# Minibinder mutations against a dual OB-containing domain-containing protein

Target sequence: MDVIIVSKTHMSNAACVGGILANGRFVRLLNSDGYNQDSDTDLEVGDVFTITFSERTDKRPPHVEDILVYSLEHKFSFPSIEKMVDYLTVKLKVRIWKGSPDILFDGKLNWTNSGSGYINEENGICKNSVGFWISDRDLTKKIFYDKTRYNYPNTNGWRSLPFVGYGNAVENIPAGTLMRVSLARWWDTNGTTEERCSLQLSGWYGLPEPDTKNEEEEDDLPF

Starting binder sequence: MRDPYDPPNGEYSESDFFTFLDSIIELIEEQGMSKDAAIESLRGLPRVTPAMVAEARRIFGKQ

Predicted starting complex, target first:
Amino acid sequence: MDVIIVSKTHMSNAACVGGILANGRFVRLLNSDGYNQDSDTDLEVGDVFTITFSERTDKRPPHVEDILVYSLEHKFSFPSIEKMVDYLTVKLKVRIWKGSPDILFDGKLNWTNSGSGYINEENGICKNSVGFWISDRDLTKKIFYDKTRYNYPNTNGWRSLPFVGYGNAVENIPAGTLMRVSLARWWDTNGTTEERCSLQLSGWYGLPEPDTKNEEEEDDLPF
Amino acid sequence: MRDPYDPPNGEYSESDFFTFLDSIIELIEEQGMSKDAAIESLRGLPRVTPAMVAEARRIFGKQ
């Protein structure tokens, strides 16, 4: 079956790879041993592969997207991210949540006082752990404790999503931009008996890279 | 089969680290804990690695 690669995030020795199957289904591409792809994997966003795979049998909802990939053959690459997005939205008509963050994940998100979203067992578990989102408002970058978040203006303050992707963070994500959101794995986040799956922003499509001309100054280098 | 989100030994994902940070912030802001006490109370959780603790101490030590 064909898969479109739509997400790649790196750890030092591994890559978390997300895709869309030809039937519009969201998947996470594990290797045949059930681990994340190697960090040097040939899978890149915008690629189409023909794959053979099996379902992971011990999935815990809402994390239902995992597949074990046994064979990969590159078929073609989209000439641009814009062409990939057009195919996903026009041809495959993949599900896209449109509106405020409150509609994400079947409307089952809970929110902390500081504006972080999460799923718990008590309020109900959504059907899936990844999806596409088009916000009805701009999201603004905020640095909070040295980490990048994107804030959505809400009547009682902000809905705040941590940015867990790689690459240069933009200052503003305009309303109408296609984004990818995800739920973190189940976690007892503060030593309570309640486990949560935290809402996170994985990335976006079709925005220009931030202007790098200011980086001609050597004092911006991280080393 | 182990959790496919488990990183290699001694490493952590950005997803896990943000979950850990949000837990620390909630203890500070909701329960009035000090930064050091909040980090120490969570360091024993199964998915919290020494590298995560060290990075959290660096981030909150700037404050």

All structures and binding effects described here are computed predictions, not measurements.

Mutant 1. D3F gives a predicted loss against the starting binder, which remains the baseline. Asp3, in the binder's N-terminal loop, forms a salt bridge with target Arg185, while phenylalanine finds no lasting partner. Removing that charge pair is the likely cost.

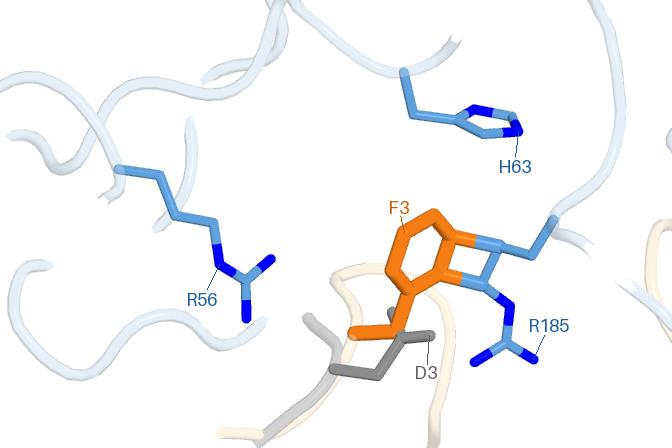
D3F near target Arg56, His63 and Arg185, with the old side chain gray, the new one orange and target residues blue. Throughout, dashed lines are the polar contacts of just the one model drawn; some don't hold up in repeat predictions, and the text doesn't count them.

Mutant 2. P8S, S15D and E30L together bring a large predicted loss and are dropped. In the baseline, loop residue Pro8 grazes target Asn13, and in helix 1, Ser15 and Glu30 hydrogen-bond to target Gln200 and Asn113, respectively. The mutant cannot be placed reliably on the target, so its contacts offer no explanation.

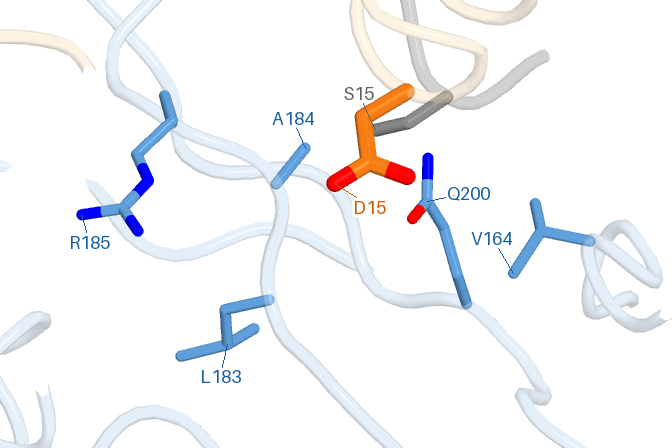
S15D with target Val164, Leu183, Ala184, Arg185 and Gln200.

Mutant 3. Y5Q, E30V and L45D leave predicted binding about level, and the baseline stands. Gln5 reproduces the tyrosine's hydrogen bond to target Arg28 and its packing on Arg28 and Arg185, suggesting that the ring is dispensable. Val30 gives up the bond to target Asn113, and Asp45, like the leucine, only skims the target's Trp187 loop. A like-charge approach between binder Arg47 and target Arg185 also disappears.

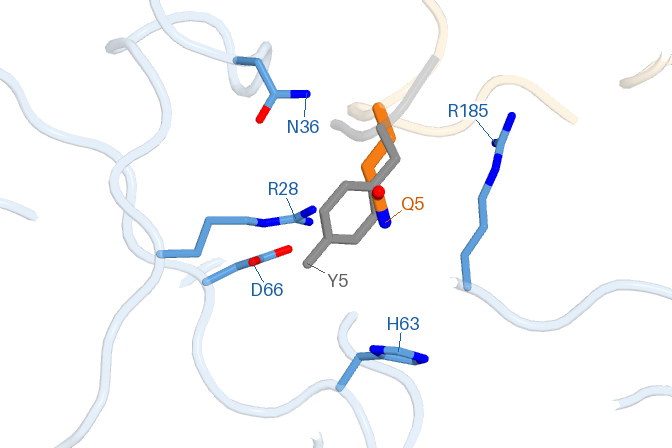
Y5Q with target Arg28, Asn36, His63, Asp66 and Arg185.

Mutant 4. The combination S15D, F17N and L45E is computed to be unfavorable and is not kept. Asp15 loses the serine's hydrogen bonding to target Gln200, Asn17 loses the phenylalanine's packing on target Lys147, and Glu45 stays peripheral. Binder Glu14 also parts from Lys147 and Val164. Despite new contacts elsewhere, the start of helix 1 seems less well seated. Both S15D mutants fare poorly, though neither isolates it.

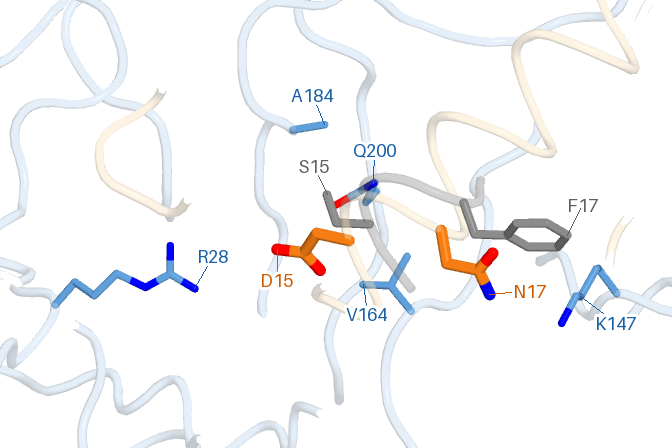
S15D and F17N with target Arg28, Lys147, Val164, Ala184 and Gln200.

Mutant 5. L21Q yields a predicted gain and becomes the baseline. Leu21, in helix 1, simply packs on target Lys147. Glutamine keeps that packing and adds hydrogen bonds to target Arg149 and the backbone of Tyr145, while binder Phe18 now also rests against Arg149. The amide probably helps by pairing with polar groups that leucine cannot satisfy.

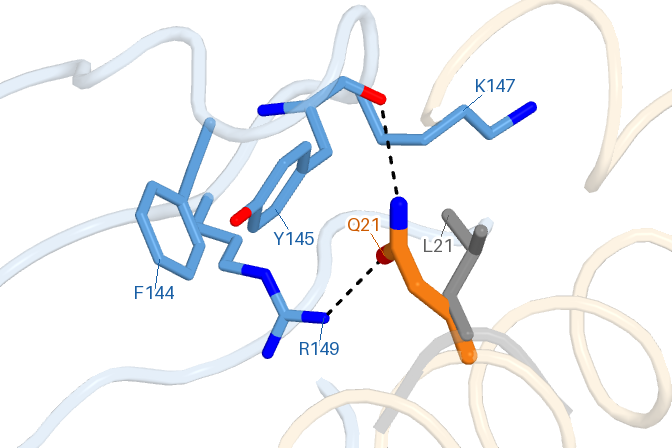
L21Q with target Phe144, Tyr145, Lys147 and Arg149.

Mutant 6. F20T, E26A and E29R, all in helix 1, are computed to be strongly unfavorable and are discarded. Beforehand, Phe20 packs on target Trp187, Glu26 pairs with Arg196, and Glu29 brushes Ser114 and Phe144. No dependable bound structure emerges for the mutant. Removing an aromatic contact and a salt bridge together is a plausible cause, but the shares are unknown.

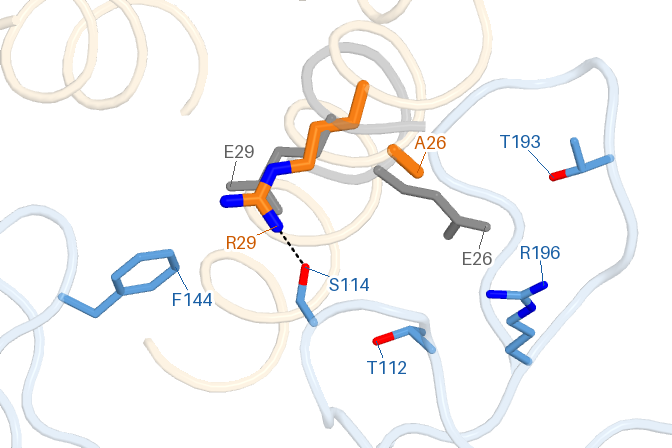
E29R and E26A with target Thr112, Ser114, Phe144, Thr193 and Arg196.

Mutant 7. With Q31T, F60Y and Q63L, the result is a predicted loss, so the baseline is retained. Position 31 has no stable target contact either way. Tyr60, in helix 3, packs on target Tyr145 as phenylalanine does, but terminal Leu63 loses the glutamine's contact with that ring. Binder Ile25 and Gln21 also let go of Tyr145, so a looser hold on this residue may be responsible.

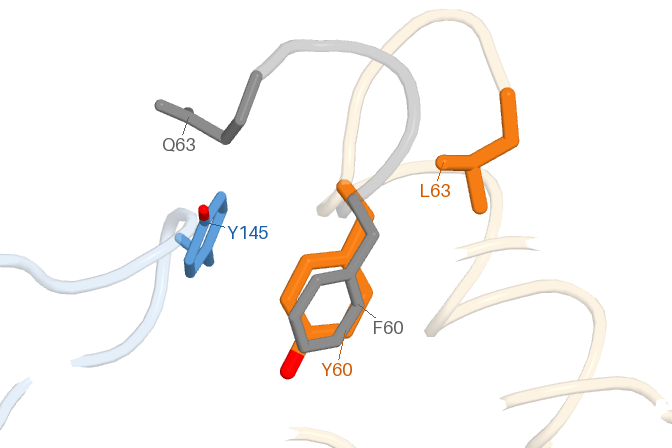
F60Y and Q63L with target Tyr145.

Mutant 8. A large predicted loss follows from P4N, P8Y and F60Y, and none is adopted. Asn4 loses the proline's packing on target Arg56, Tyr8 lies against target Met11 rather than Asn13, and Tyr60 still meets Tyr145. Binder Tyr5 and Asp6 leave target Arg185, and Glu11 leaves Ser12. Because proline restricts the backbone, replacing both may unsettle the N-terminal loop.

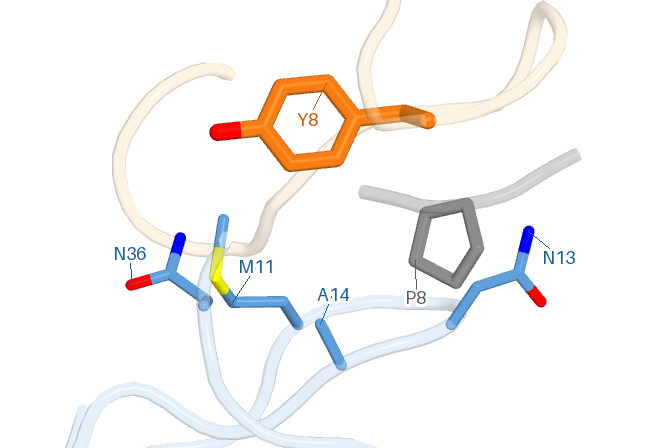
P8Y with target Met11, Asn13, Ala14 and Asn36.

Mutant 9. D16Y, I25T and F60M produce a large predicted loss and are set aside. In helix 1, Asp16 pairs with target Arg185 and packs on Trp187, whereas tyrosine only grazes Trp187. The smaller, polar Thr25 loses the isoleucine's packing on target Phe144 and Tyr145, while Met60 preserves contact with Tyr145. Binder Asp3 and Asp6 also lose their salt bridges to Arg185, so disruption of this acidic cluster is a likely contributor.

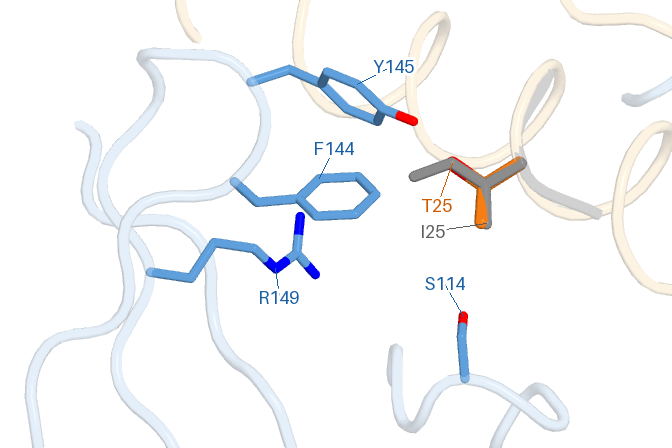
I25T with target Ser114, Phe144, Tyr145 and Arg149.

Mutant 10. Y5D, E30D and R47Y are computed to be favorable, and all enter the baseline. Asp5 trades the tyrosine's hydrogen bond to target Asp66 for a salt bridge with Arg28 and still packs on Arg185. Asp30 continues to hydrogen-bond to target Asn113. Loop residue Tyr47 loses the arginine's bond to the target Trp186 backbone but keeps its packing on Arg185 and Trp187, without placing a positive charge beside Arg185. A better charge match is a reasonable inference, although no mutation can be credited alone.

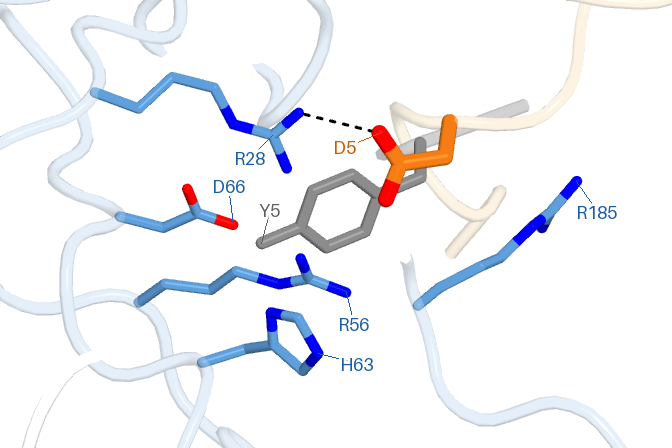
Y5D with target Arg28, Arg56, His63, Asp66 and Arg185.

Mutant 11. F18Y makes essentially no predicted difference, and Phe18 stays. Both rings pack from helix 1 against target Lys147, Arg149, Pro162 and Val164. The tyrosine adds hydrogen bonds to the backbone of target Thr148 and Phe163, while binder Pro4 and Leu45 lose some packing. The new bonds may only repay the cost of taking a hydroxyl out of water.

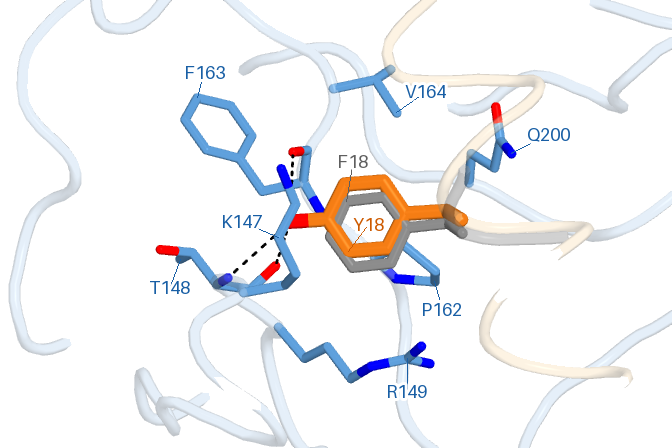
F18Y with target Lys147, Thr148, Arg149, Pro162, Phe163, Val164 and Gln200.

Mutant 12. S15H, S23W and E26S, along helix 1, give a predicted loss and are not carried forward. His15 keeps the serine's backbone bond to target Gln200 and adds bonds to Thr9 and His10. Trp23 exchanges light contact with target Trp187 and Thr189 for packing on Thr193, Glu194 and Arg196. Ser26, however, loses the salt bridge to Arg196. The added contacts may not offset that, or the bulkier residues may shift the helix.

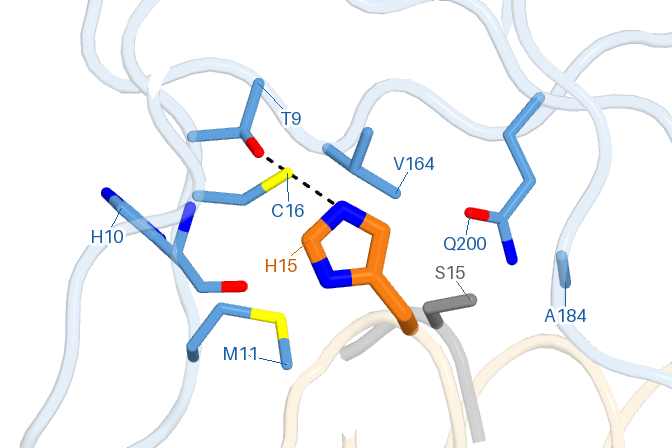
S15H with target Thr9, His10, Met11, Cys16, Val164, Ala184 and Gln200.

Mutant 13. The set D22N, L45N and M52R is computed to be strongly unfavorable, leaving the baseline unchanged. Asn22, in helix 1, still hydrogen-bonds to target Ser116 but reduces the Arg149 salt bridge to a hydrogen bond. Asn45 moves from target Asn190 to Trp187 and the Asp188 backbone. In helix 3, Met52 lightly touches Trp187, whereas arginine puts a positive charge near target Lys147. Losing an acid and adding a base probably suits this basic patch poorly.

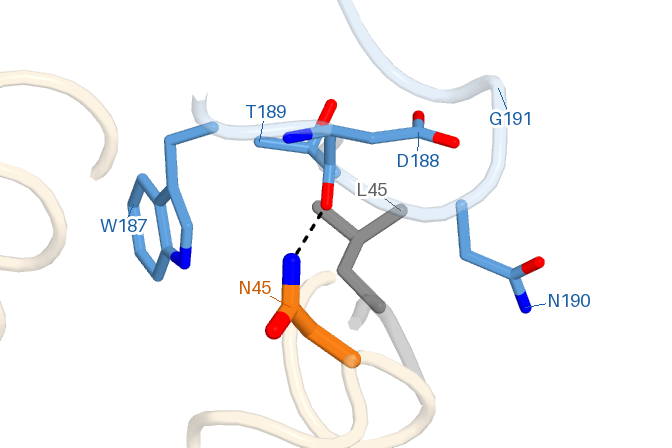
L45N with target Trp187, Asp188, Thr189, Asn190 and Gly191.

Mutant 14. R2P, T19S and Q63H deliver a predicted gain and form the new baseline. Near the N-terminus, Pro2 keeps the arginine's packing on target Tyr35, adds Gly34, and hydrogen-bonds through its backbone to Arg56. Ser19 packs on target Trp187 as threonine does. His63 stays against target Tyr145 and adds a hydrogen bond to Asp146. Firmer attachment at both chain ends could explain the gain, though the mutations are not tested separately.

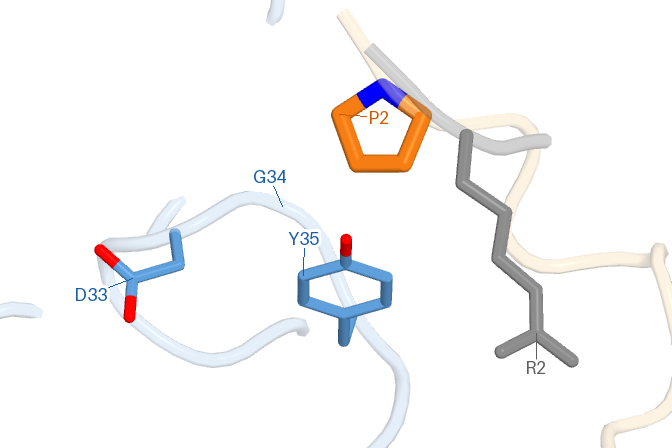
R2P with target Asp33, Gly34 and Tyr35.

Mutant 15. D30N is computed to be roughly neutral, so Asp30 remains. Either side chain hydrogen-bonds to target Asn113, which suggests that this contact does not need a charge.

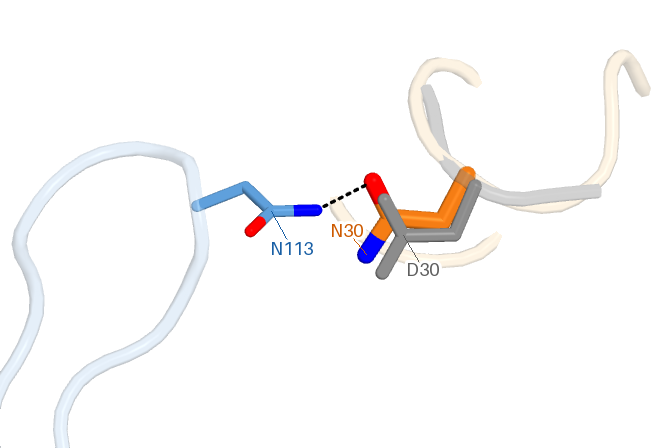
D30N with target Asn113.

Mutant 16. Predicted binding hardly moves with E11Q, and Glu11 is kept. The glutamate, in the loop before helix 1, hydrogen-bonds to target Ser12, which glutamine merely brushes. That bond appears to contribute little.

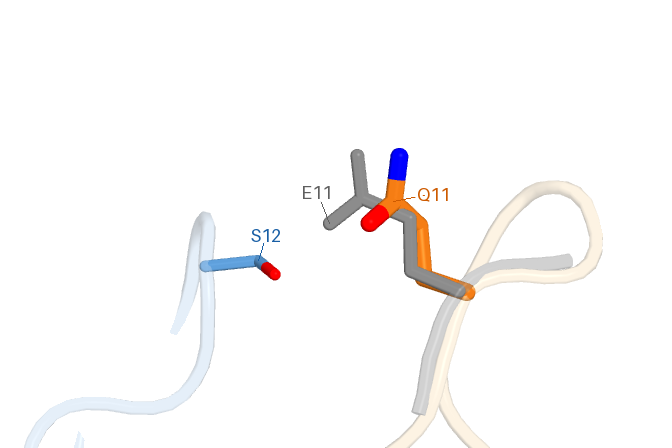
E11Q with target Ser12.

The best design is mutant 14, carrying R2P, Y5D, T19S, L21Q, E30D, R47Y and Q63H. It shows a large predicted gain over the start, with a confidently modelled interface.

Final binder sequence: MPDPDDPPNGEYSESDFFSFQDSIIELIEDQGMSKDAAIESLRGLPYVTPAMVAEARRIFGKH

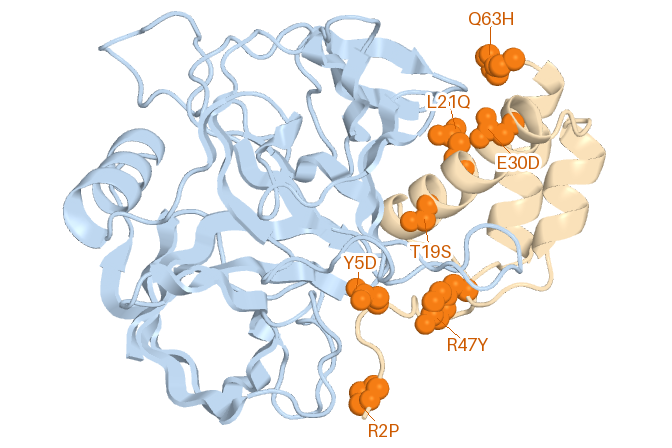
The final complex, with the target pale blue, the binder pale orange and side chains that differ from the start as orange spheres.

The predictions favor a binder that meets this target's basic residues with acids. Binder Asp3, Asp6 and Asp16 pair with target Arg185, Asp5 with Arg28, Glu14 with Lys147, Asp22 with Arg149, and Glu26 with Arg196. They also favor glutamine at binder position 21, where an amide reaches both target Arg149 and the Tyr145 backbone. Only Asp3 and Gln21 among these are supported by single mutations.

The modelled packing rests on aromatic and other nonpolar side chains. Binder Phe17 and Phe18 lie along target Lys147; Phe20, Tyr47, Val48 and Met52 gather around Trp187; and Ile25, Ile59 and Phe60 cover the Phe144–Tyr145 patch. Pro2 and Pro4 seat the N-terminal loop near target Tyr35 and Arg56, Ser15 bonds to Gln200, and His63 to Asp146. Binder positions 11 and 30 tolerate an amide, and position 18 a tyrosine.

Largely on the evidence of combined mutations, the predictions argue against removing the acids that face arginines, adding positive charge near target Lys147, putting aspartate at binder position 15, or replacing Pro4, Pro8, Phe17, Phe20 or Ile25 with more polar residues. Extra contacts alone do not ensure a predicted gain.